Side-chain substitutions in a minibinder against an SCP2 domain-containing protein

The starting design was a 68-residue, three-helix minibinder modelled against an SCP2 domain-containing protein from Anaerolineae. All structures and outcomes described here are computed predictions, unverified by measurement.

Target sequence: MRPRTCAQAIEGMALSLDPEQAGDMETVIQFHVSGEGGGEWYLTIQDGQCRCERGVAAKPALTITTPADVWLAIARKELSGAMALMTGKYKAQGKMGLLLKMDKIFSRPLTEADVAARGWLEE

Starting binder: QEQRAKELAAQFEKNYEALKKQVEENDDDDDEDVREFLNKLKDFLKYVKKNGNPSDFYRRFKRFFRRR

Co-folded model of the target and the binder:
């Protein structure tokens, strides 16, 4: 799936959790997204599952602060996440080990059913 | 072109130092993935400073951090 908004990108990320890679991980990733289509979301990983909720978590292990267009480009693989971080295009605070594992733990391919059930397909 | 690459390398170094500080503050030093990432960044900066070829900065960065 190719997300059209950061909401789709972050919600899709939660759906893409690989339970085997996540193992018994218990953690929270906070997103603060600026600009058009921005907002606040947090991902809660527990029991091999990931939930995506709107708002601000009390004690996230990792906080990502990013412009919407930057994060969307990273989610679409149009921009390297590592390059974007090191050139200051977005900020990350907290557990860097978690940041570096995100591609691995959020690696389950989404199905057509996942996408269709949520209405992400174009008209 | 050459000046833009030098500015980018300087920003990269500044963010590398900031990242090291955050790793120390969060006790991430024992994480193997974090150590490996920091070492690759350090080697990349050492290479760029030593060889002085700023025109292919992005291409070289991609090769240093290519996932297999």

The binder's first helix ran from the target's Met86 and Thr87 to its Gly94 and Met96, and the following loop met the target's Lys95. The second helix lay against the target's Met86, Leu100 and Lys101, and the third against its Ala82 and Met83. Below, residues numbered 80 or higher belong to the target, and all others to the binder.

1. With leucine in place of Phe12 and Phe61, and glutamate in place of Leu19, the predicted effect on binding was unfavorable. Leu12 still touched Met86, but Leu61 no longer reached Ala82. Glu19 set a carboxylate against the target's Met86 and Met96, probably a poor exchange, since these greasy side chains cannot compensate a charge for lost water.

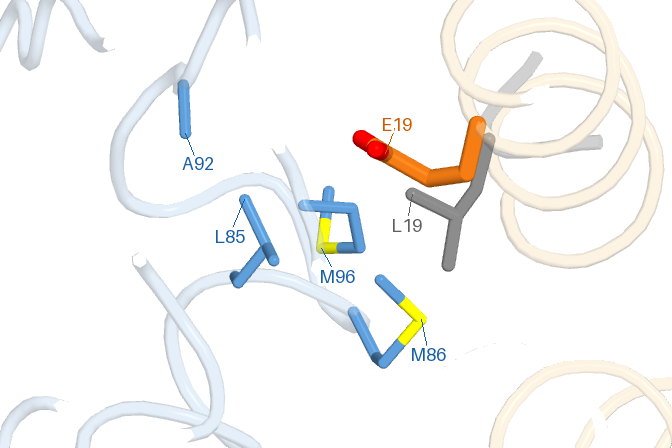
Glutamate in place of binder Leu19 beside target Leu85, Met86, Ala92 and Met96, with the old side chain gray, the new one orange and target residues blue. Here and below, any dashes link polar atoms that lie close in one sampled model; the text follows the consensus of the predictions, so the two can differ.

2. When leucine stood in place of Phe12 and serine in place of Asp28, predicted binding stayed about level. Ser28 let go of the target, but neighboring Asp27 took over the packing on Lys95 and the hydrogen bond to the Met96 backbone, which may have cushioned the loss. Leu12 again covered Met86.

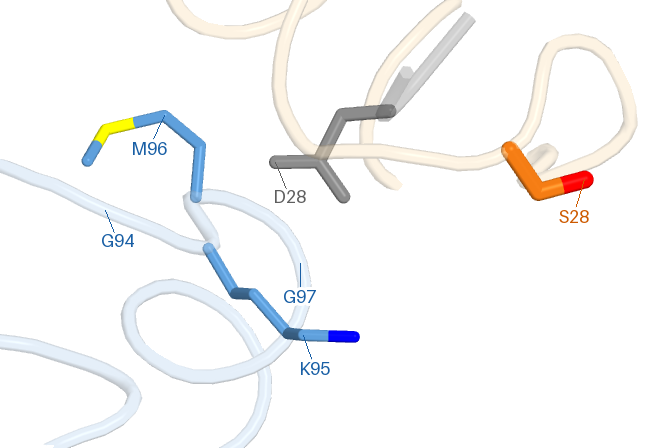
Serine in place of binder Asp28, with target Gly94, Lys95, Met96 and Gly97.

3. Introducing methionine in place of Phe12 and glutamate in place of Asp28 left the computed affinity about the same. Met12 preserved the contact with Met86, and the longer Glu28 extended the loop's backbone hydrogen bonding to Gly97. Perhaps offsetting this, Asn26 lost its hold on Gly94 and Lys95, and Asp31 its salt bridge to Lys101.

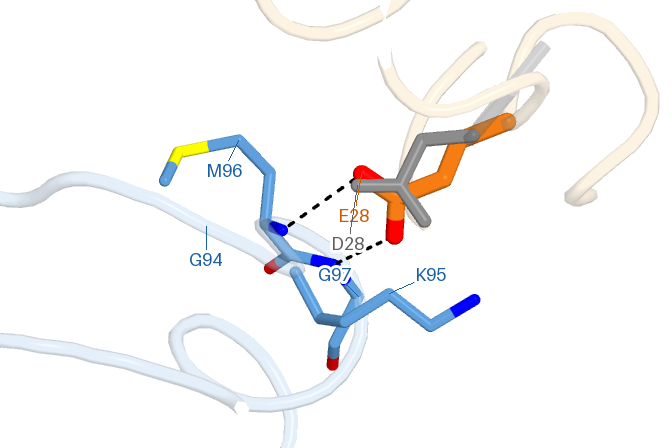
Glutamate in place of binder Asp28, with target Gly94, Lys95, Met96 and Gly97.

4. The candidate with leucine in place of Asn15, glutamate in place of Gln22 and tyrosine in place of Phe61 was predicted to perform far worse than the working design. It had no reliable placement on the target. Leucine cannot reproduce the hydrogen bond from the Asn15 side chain to the Met86 backbone, but the substitutions could not be judged separately.

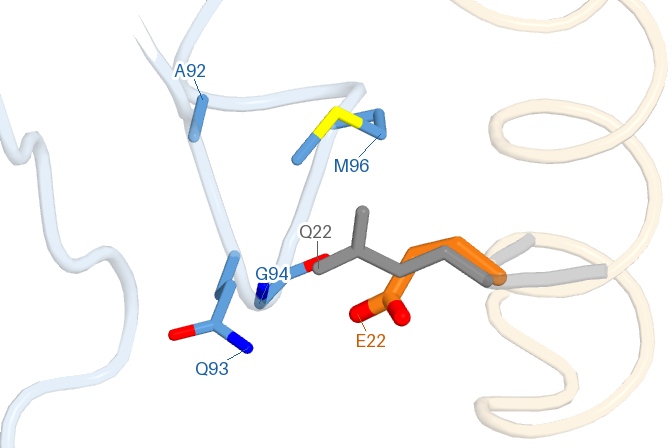
Glutamate in place of binder Gln22, laid onto the earlier design's pose, with target Ala92, Gln93, Gly94 and Met96.

5. For glutamate in place of both Asn15 and Val23, with isoleucine in place of Phe61, the modelled effect on binding was unfavorable. Glu15 still touched Met86 but, lacking an amide donor, made no hydrogen bond to its backbone. Glu23 gave up valine's packing on Met96, and Ile61 lost Ala82. Any of these losses could have contributed.

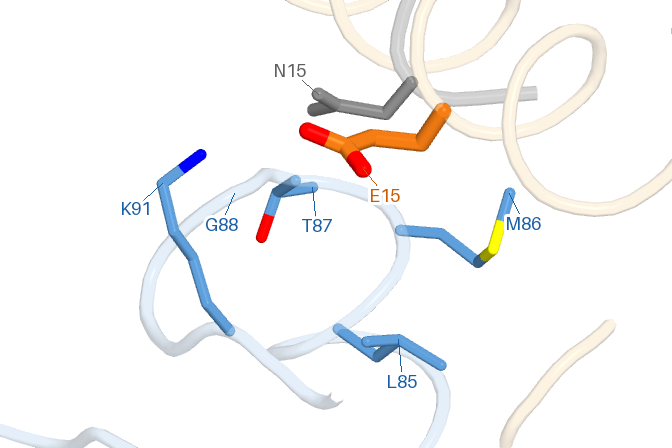
Glutamate in place of binder Asn15, with target Leu85, Met86, Thr87, Gly88 and Lys91.

6. With phenylalanine in place of Leu8, leucine in place of Phe37 and methionine in place of Tyr58, expected binding hardly moved. Phe8 reached Met83 as well as Thr87, Leu37 kept Leu100 but lost Ala82, and Met58 stayed on Met83. These exchanges preserved hydrophobic character, and their gains and losses may have balanced.

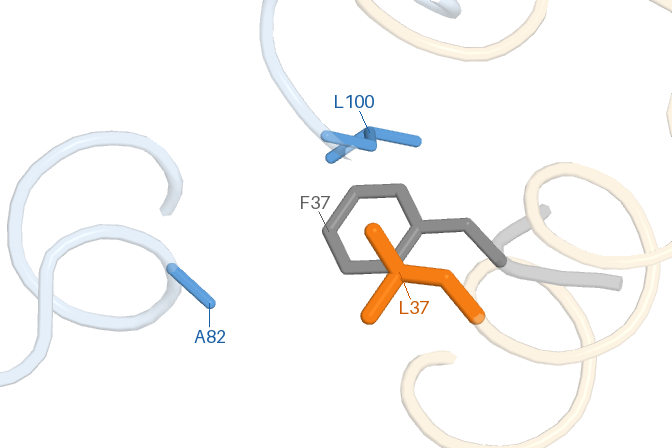
Leucine in place of binder Phe37, with target Ala82 and Leu100.

7. Introducing aspartate in place of Leu19, lysine in place of Gln22 and tyrosine in place of Asp27 sharply lowered the predicted affinity. The complex could not be modelled with confidence. A charge where leucine had covered Met96 was a plausible cause, as was the loss of Gln22's hydrogen bonds to the target backbone.

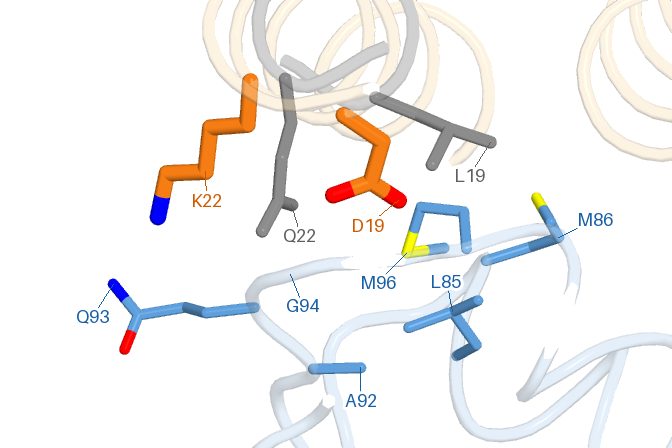
Lysine in place of binder Gln22 and aspartate in place of Leu19, with target Leu85, Met86, Ala92, Gln93, Gly94 and Met96.

8. The candidate carrying glutamate in place of Asn15 and Gln22, and glutamine in place of Asn26, fared far worse in prediction than the working design. No dependable binding arrangement emerged. The original residues had all been hydrogen-bonded to the target backbone, so changing them together may have unseated the first helix.

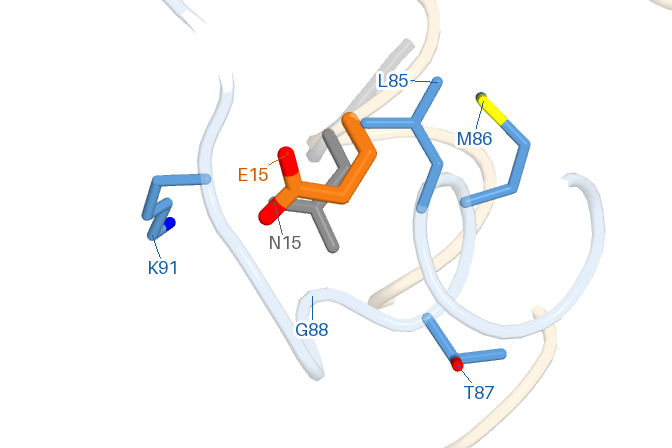
Glutamate in place of binder Asn15, with target Leu85, Met86, Thr87, Gly88 and Lys91.

9. The computed effect of lysine in place of Gln11, glutamate in place of Asp28 and leucine in place of Phe65 was favorable, and this candidate became the working design. Glu28 again hydrogen-bonded to the backbone of Met96 and Gly97. Lys11 rested on Thr87 without glutamine's hydrogen bond, Leu65 only grazed Ala82, and the Asp31 salt bridge was lost. Because Glu28 had also appeared in a neutral candidate, the contacts did not fully explain the gain.

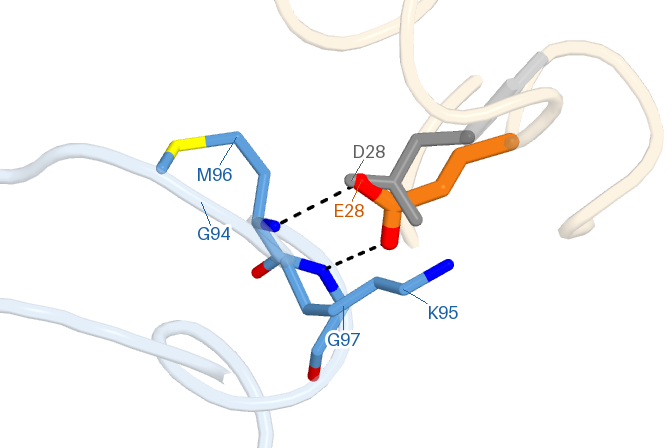
Glutamate in place of binder Asp28, with target Gly94, Lys95, Met96 and Gly97.

10. With phenylalanine in place of Leu19 and glutamate in place of both Gln22 and Tyr58, predicted binding went up, and all were carried forward. Where leucine had touched only Met96, the Phe19 ring also met Leu85 and Leu100, plausibly filling this hydrophobic patch more completely. Glu22 lay along Gln93, Gly94 and Met96, keeping the hydrogen bond to Gly94 but not Ala92, while Glu58 remained on Met83. Glu22 was thus tolerable here, despite its presence in candidates 4 and 8.

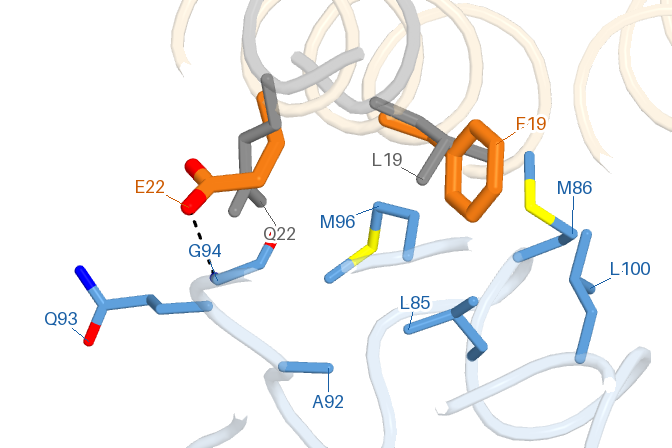
Glutamate in place of binder Gln22 and phenylalanine in place of Leu19, with target Leu85, Met86, Ala92, Gln93, Gly94, Met96 and Leu100.

11. Introducing valine in place of Asn15, tryptophan in place of Phe19 and isoleucine in place of Leu41 lowered the modelled affinity. Val15 and Ile41 both touched Met86, but the hydrogen bond from position 15 was gone. Trp19 stayed on Met96 while trading Leu85 and Leu100 for Ala92 and Leu99, suggesting that the larger ring did not fit the same space.

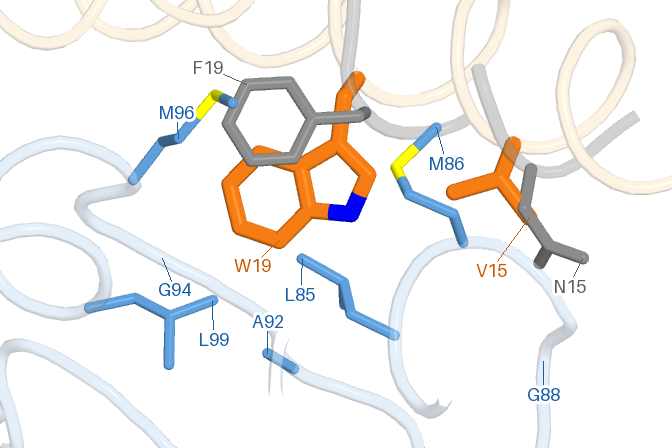
Tryptophan in place of binder Phe19 and valine in place of Asn15, with target Leu85, Met86, Gly88, Ala92, Gly94, Met96 and Leu99.

12. The candidate with isoleucine in place of Leu38 and leucine in place of Lys62 was predicted to outperform the working design, and replaced it. Leu62 packed against Ser80, which lysine had only brushed, whereas position 38 stayed clear of the target. Phe12 spread onto Met83 and Thr87, and Phe37 moved from Ala82 to Met86, so the benefit may have come partly from repacking.

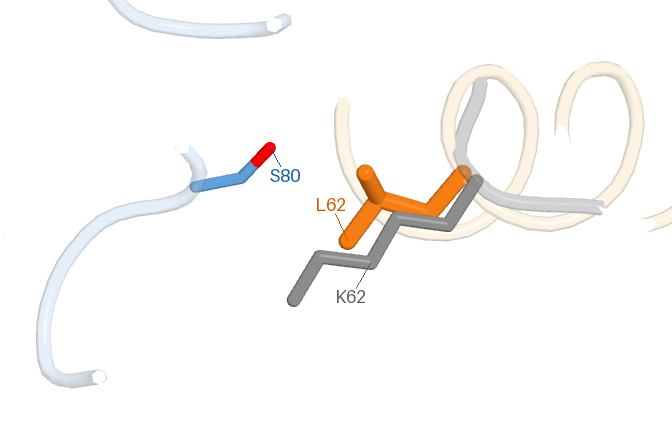
Leucine in place of binder Lys62, with target Ser80.

13. For aspartate in place of Glu22 and tyrosine in place of Phe61, the predicted effect on binding was strongly unfavorable. The shorter Asp22 only skimmed the target and lost the hydrogen bond to Gly94. Tyr61 kept Ala82 and Met83 but lost Met86, and Phe12 withdrew from Met83 and Thr87. Both shortened reach and a hydroxyl near nonpolar residues could have mattered.

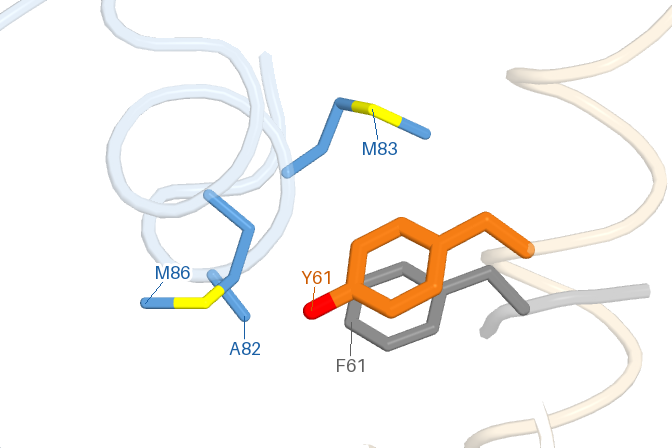
Tyrosine in place of binder Phe61, with target Ala82, Met83 and Met86.

14. When isoleucine stood in place of Phe12, alanine in place of Lys21 and proline in place of Glu58, computed binding went down. Ile12 held only Met86, and Pro58 scarcely reached Met83, while position 21 remained outside the interface. Since leucine and methionine had been tolerated at position 12 in the starting design, the cost may have reflected the ring's newer contacts, or proline disturbing the third helix.

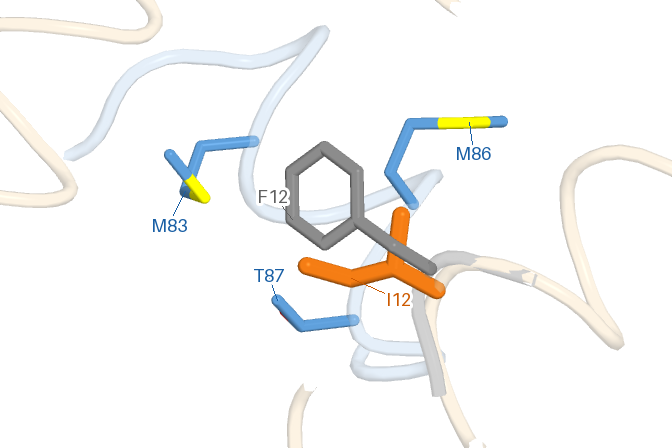
Isoleucine in place of binder Phe12, with target Met83, Met86 and Thr87.

15. Introducing tyrosine in place of Phe19, proline in place of Glu22 and glycine in place of Leu65 greatly reduced the expected affinity. The binder's position on the target became uncertain. Proline and glycine both tend to destabilize helices, and tyrosine would bring a hydroxyl to the hydrophobic patch around Met96, though no single cause was isolated.

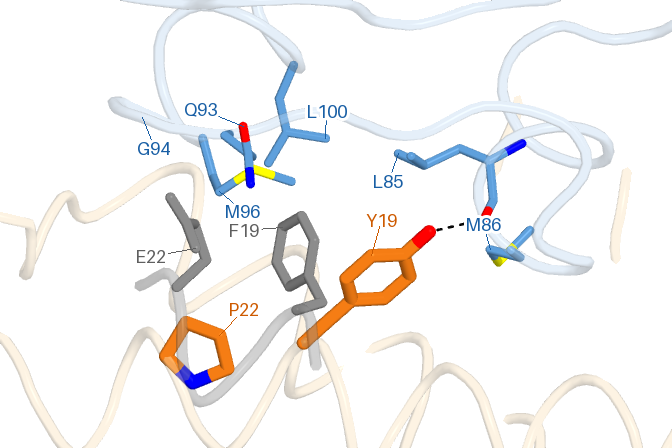
Tyrosine in place of binder Phe19 and proline in place of Glu22, with target Leu85, Met86, Gln93, Gly94, Met96 and Leu100.

16. The candidate with isoleucine in place of Phe19, glutamine in place of Val23 and proline in place of Asn26 was predicted to bind far worse than the working design. Ile19 touched Met86 and Met96 but lost Leu85 and Leu100, and Gln23 made only glancing contact with Met96. Pro26 gave up the hydrogen bonds to Gly94 and Lys95. With Glu22 and Glu28 also losing packing, this end of the interface appeared to have loosened.

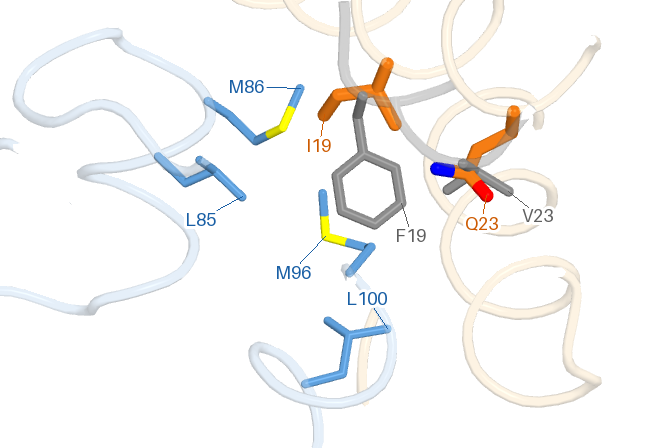
Isoleucine in place of binder Phe19 and glutamine in place of Val23, with target Leu85, Met86, Met96 and Leu100.

The best design overall was candidate 12, which carried Lys11, Phe19, Glu22, Glu28, Ile38, Glu58, Leu62 and Leu65. Its interface was modelled with confidence, and its predicted binding was far better than that of the starting design.

Final binder: QEQRAKELAAKFEKNYEAFKKEVEENDEDDDEDVREFINKLKDFLKYVKKNGNPSDFERRFLRFLRRR

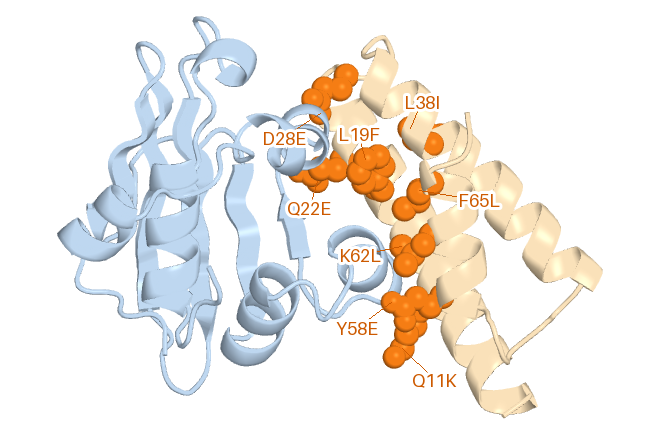
The whole final complex, with the target pale blue, the binder pale orange and side chains that differ from the start as orange spheres.

Although substitutions were always tested in groups, the predictions favored hydrophobic cover for the target's Met83, Met86, Met96 and Leu100. The binder supplied it through phenylalanines at 12, 19, 37 and 61, supported by Val23 and Leu41, with Leu62 on the target's Ser80. Positions 12, 37 and 58 accepted some alternatives, whereas every candidate replacing Phe19 or Phe61 was predicted to bind worse.

Around this core, the predictions favored polar residues able to reach the target's backbone: Asn15 at Met86, Glu22 and Asn26 around Gly94, and Glu28 at Met96 and Gly97. The binder's Asp31 and Asp33 paired with the target's Lys101. The predictions argued against replacing Asn15, shortening the side chain at 22, placing charged or polar residues at 19 or 23, and putting proline into the contacting helices.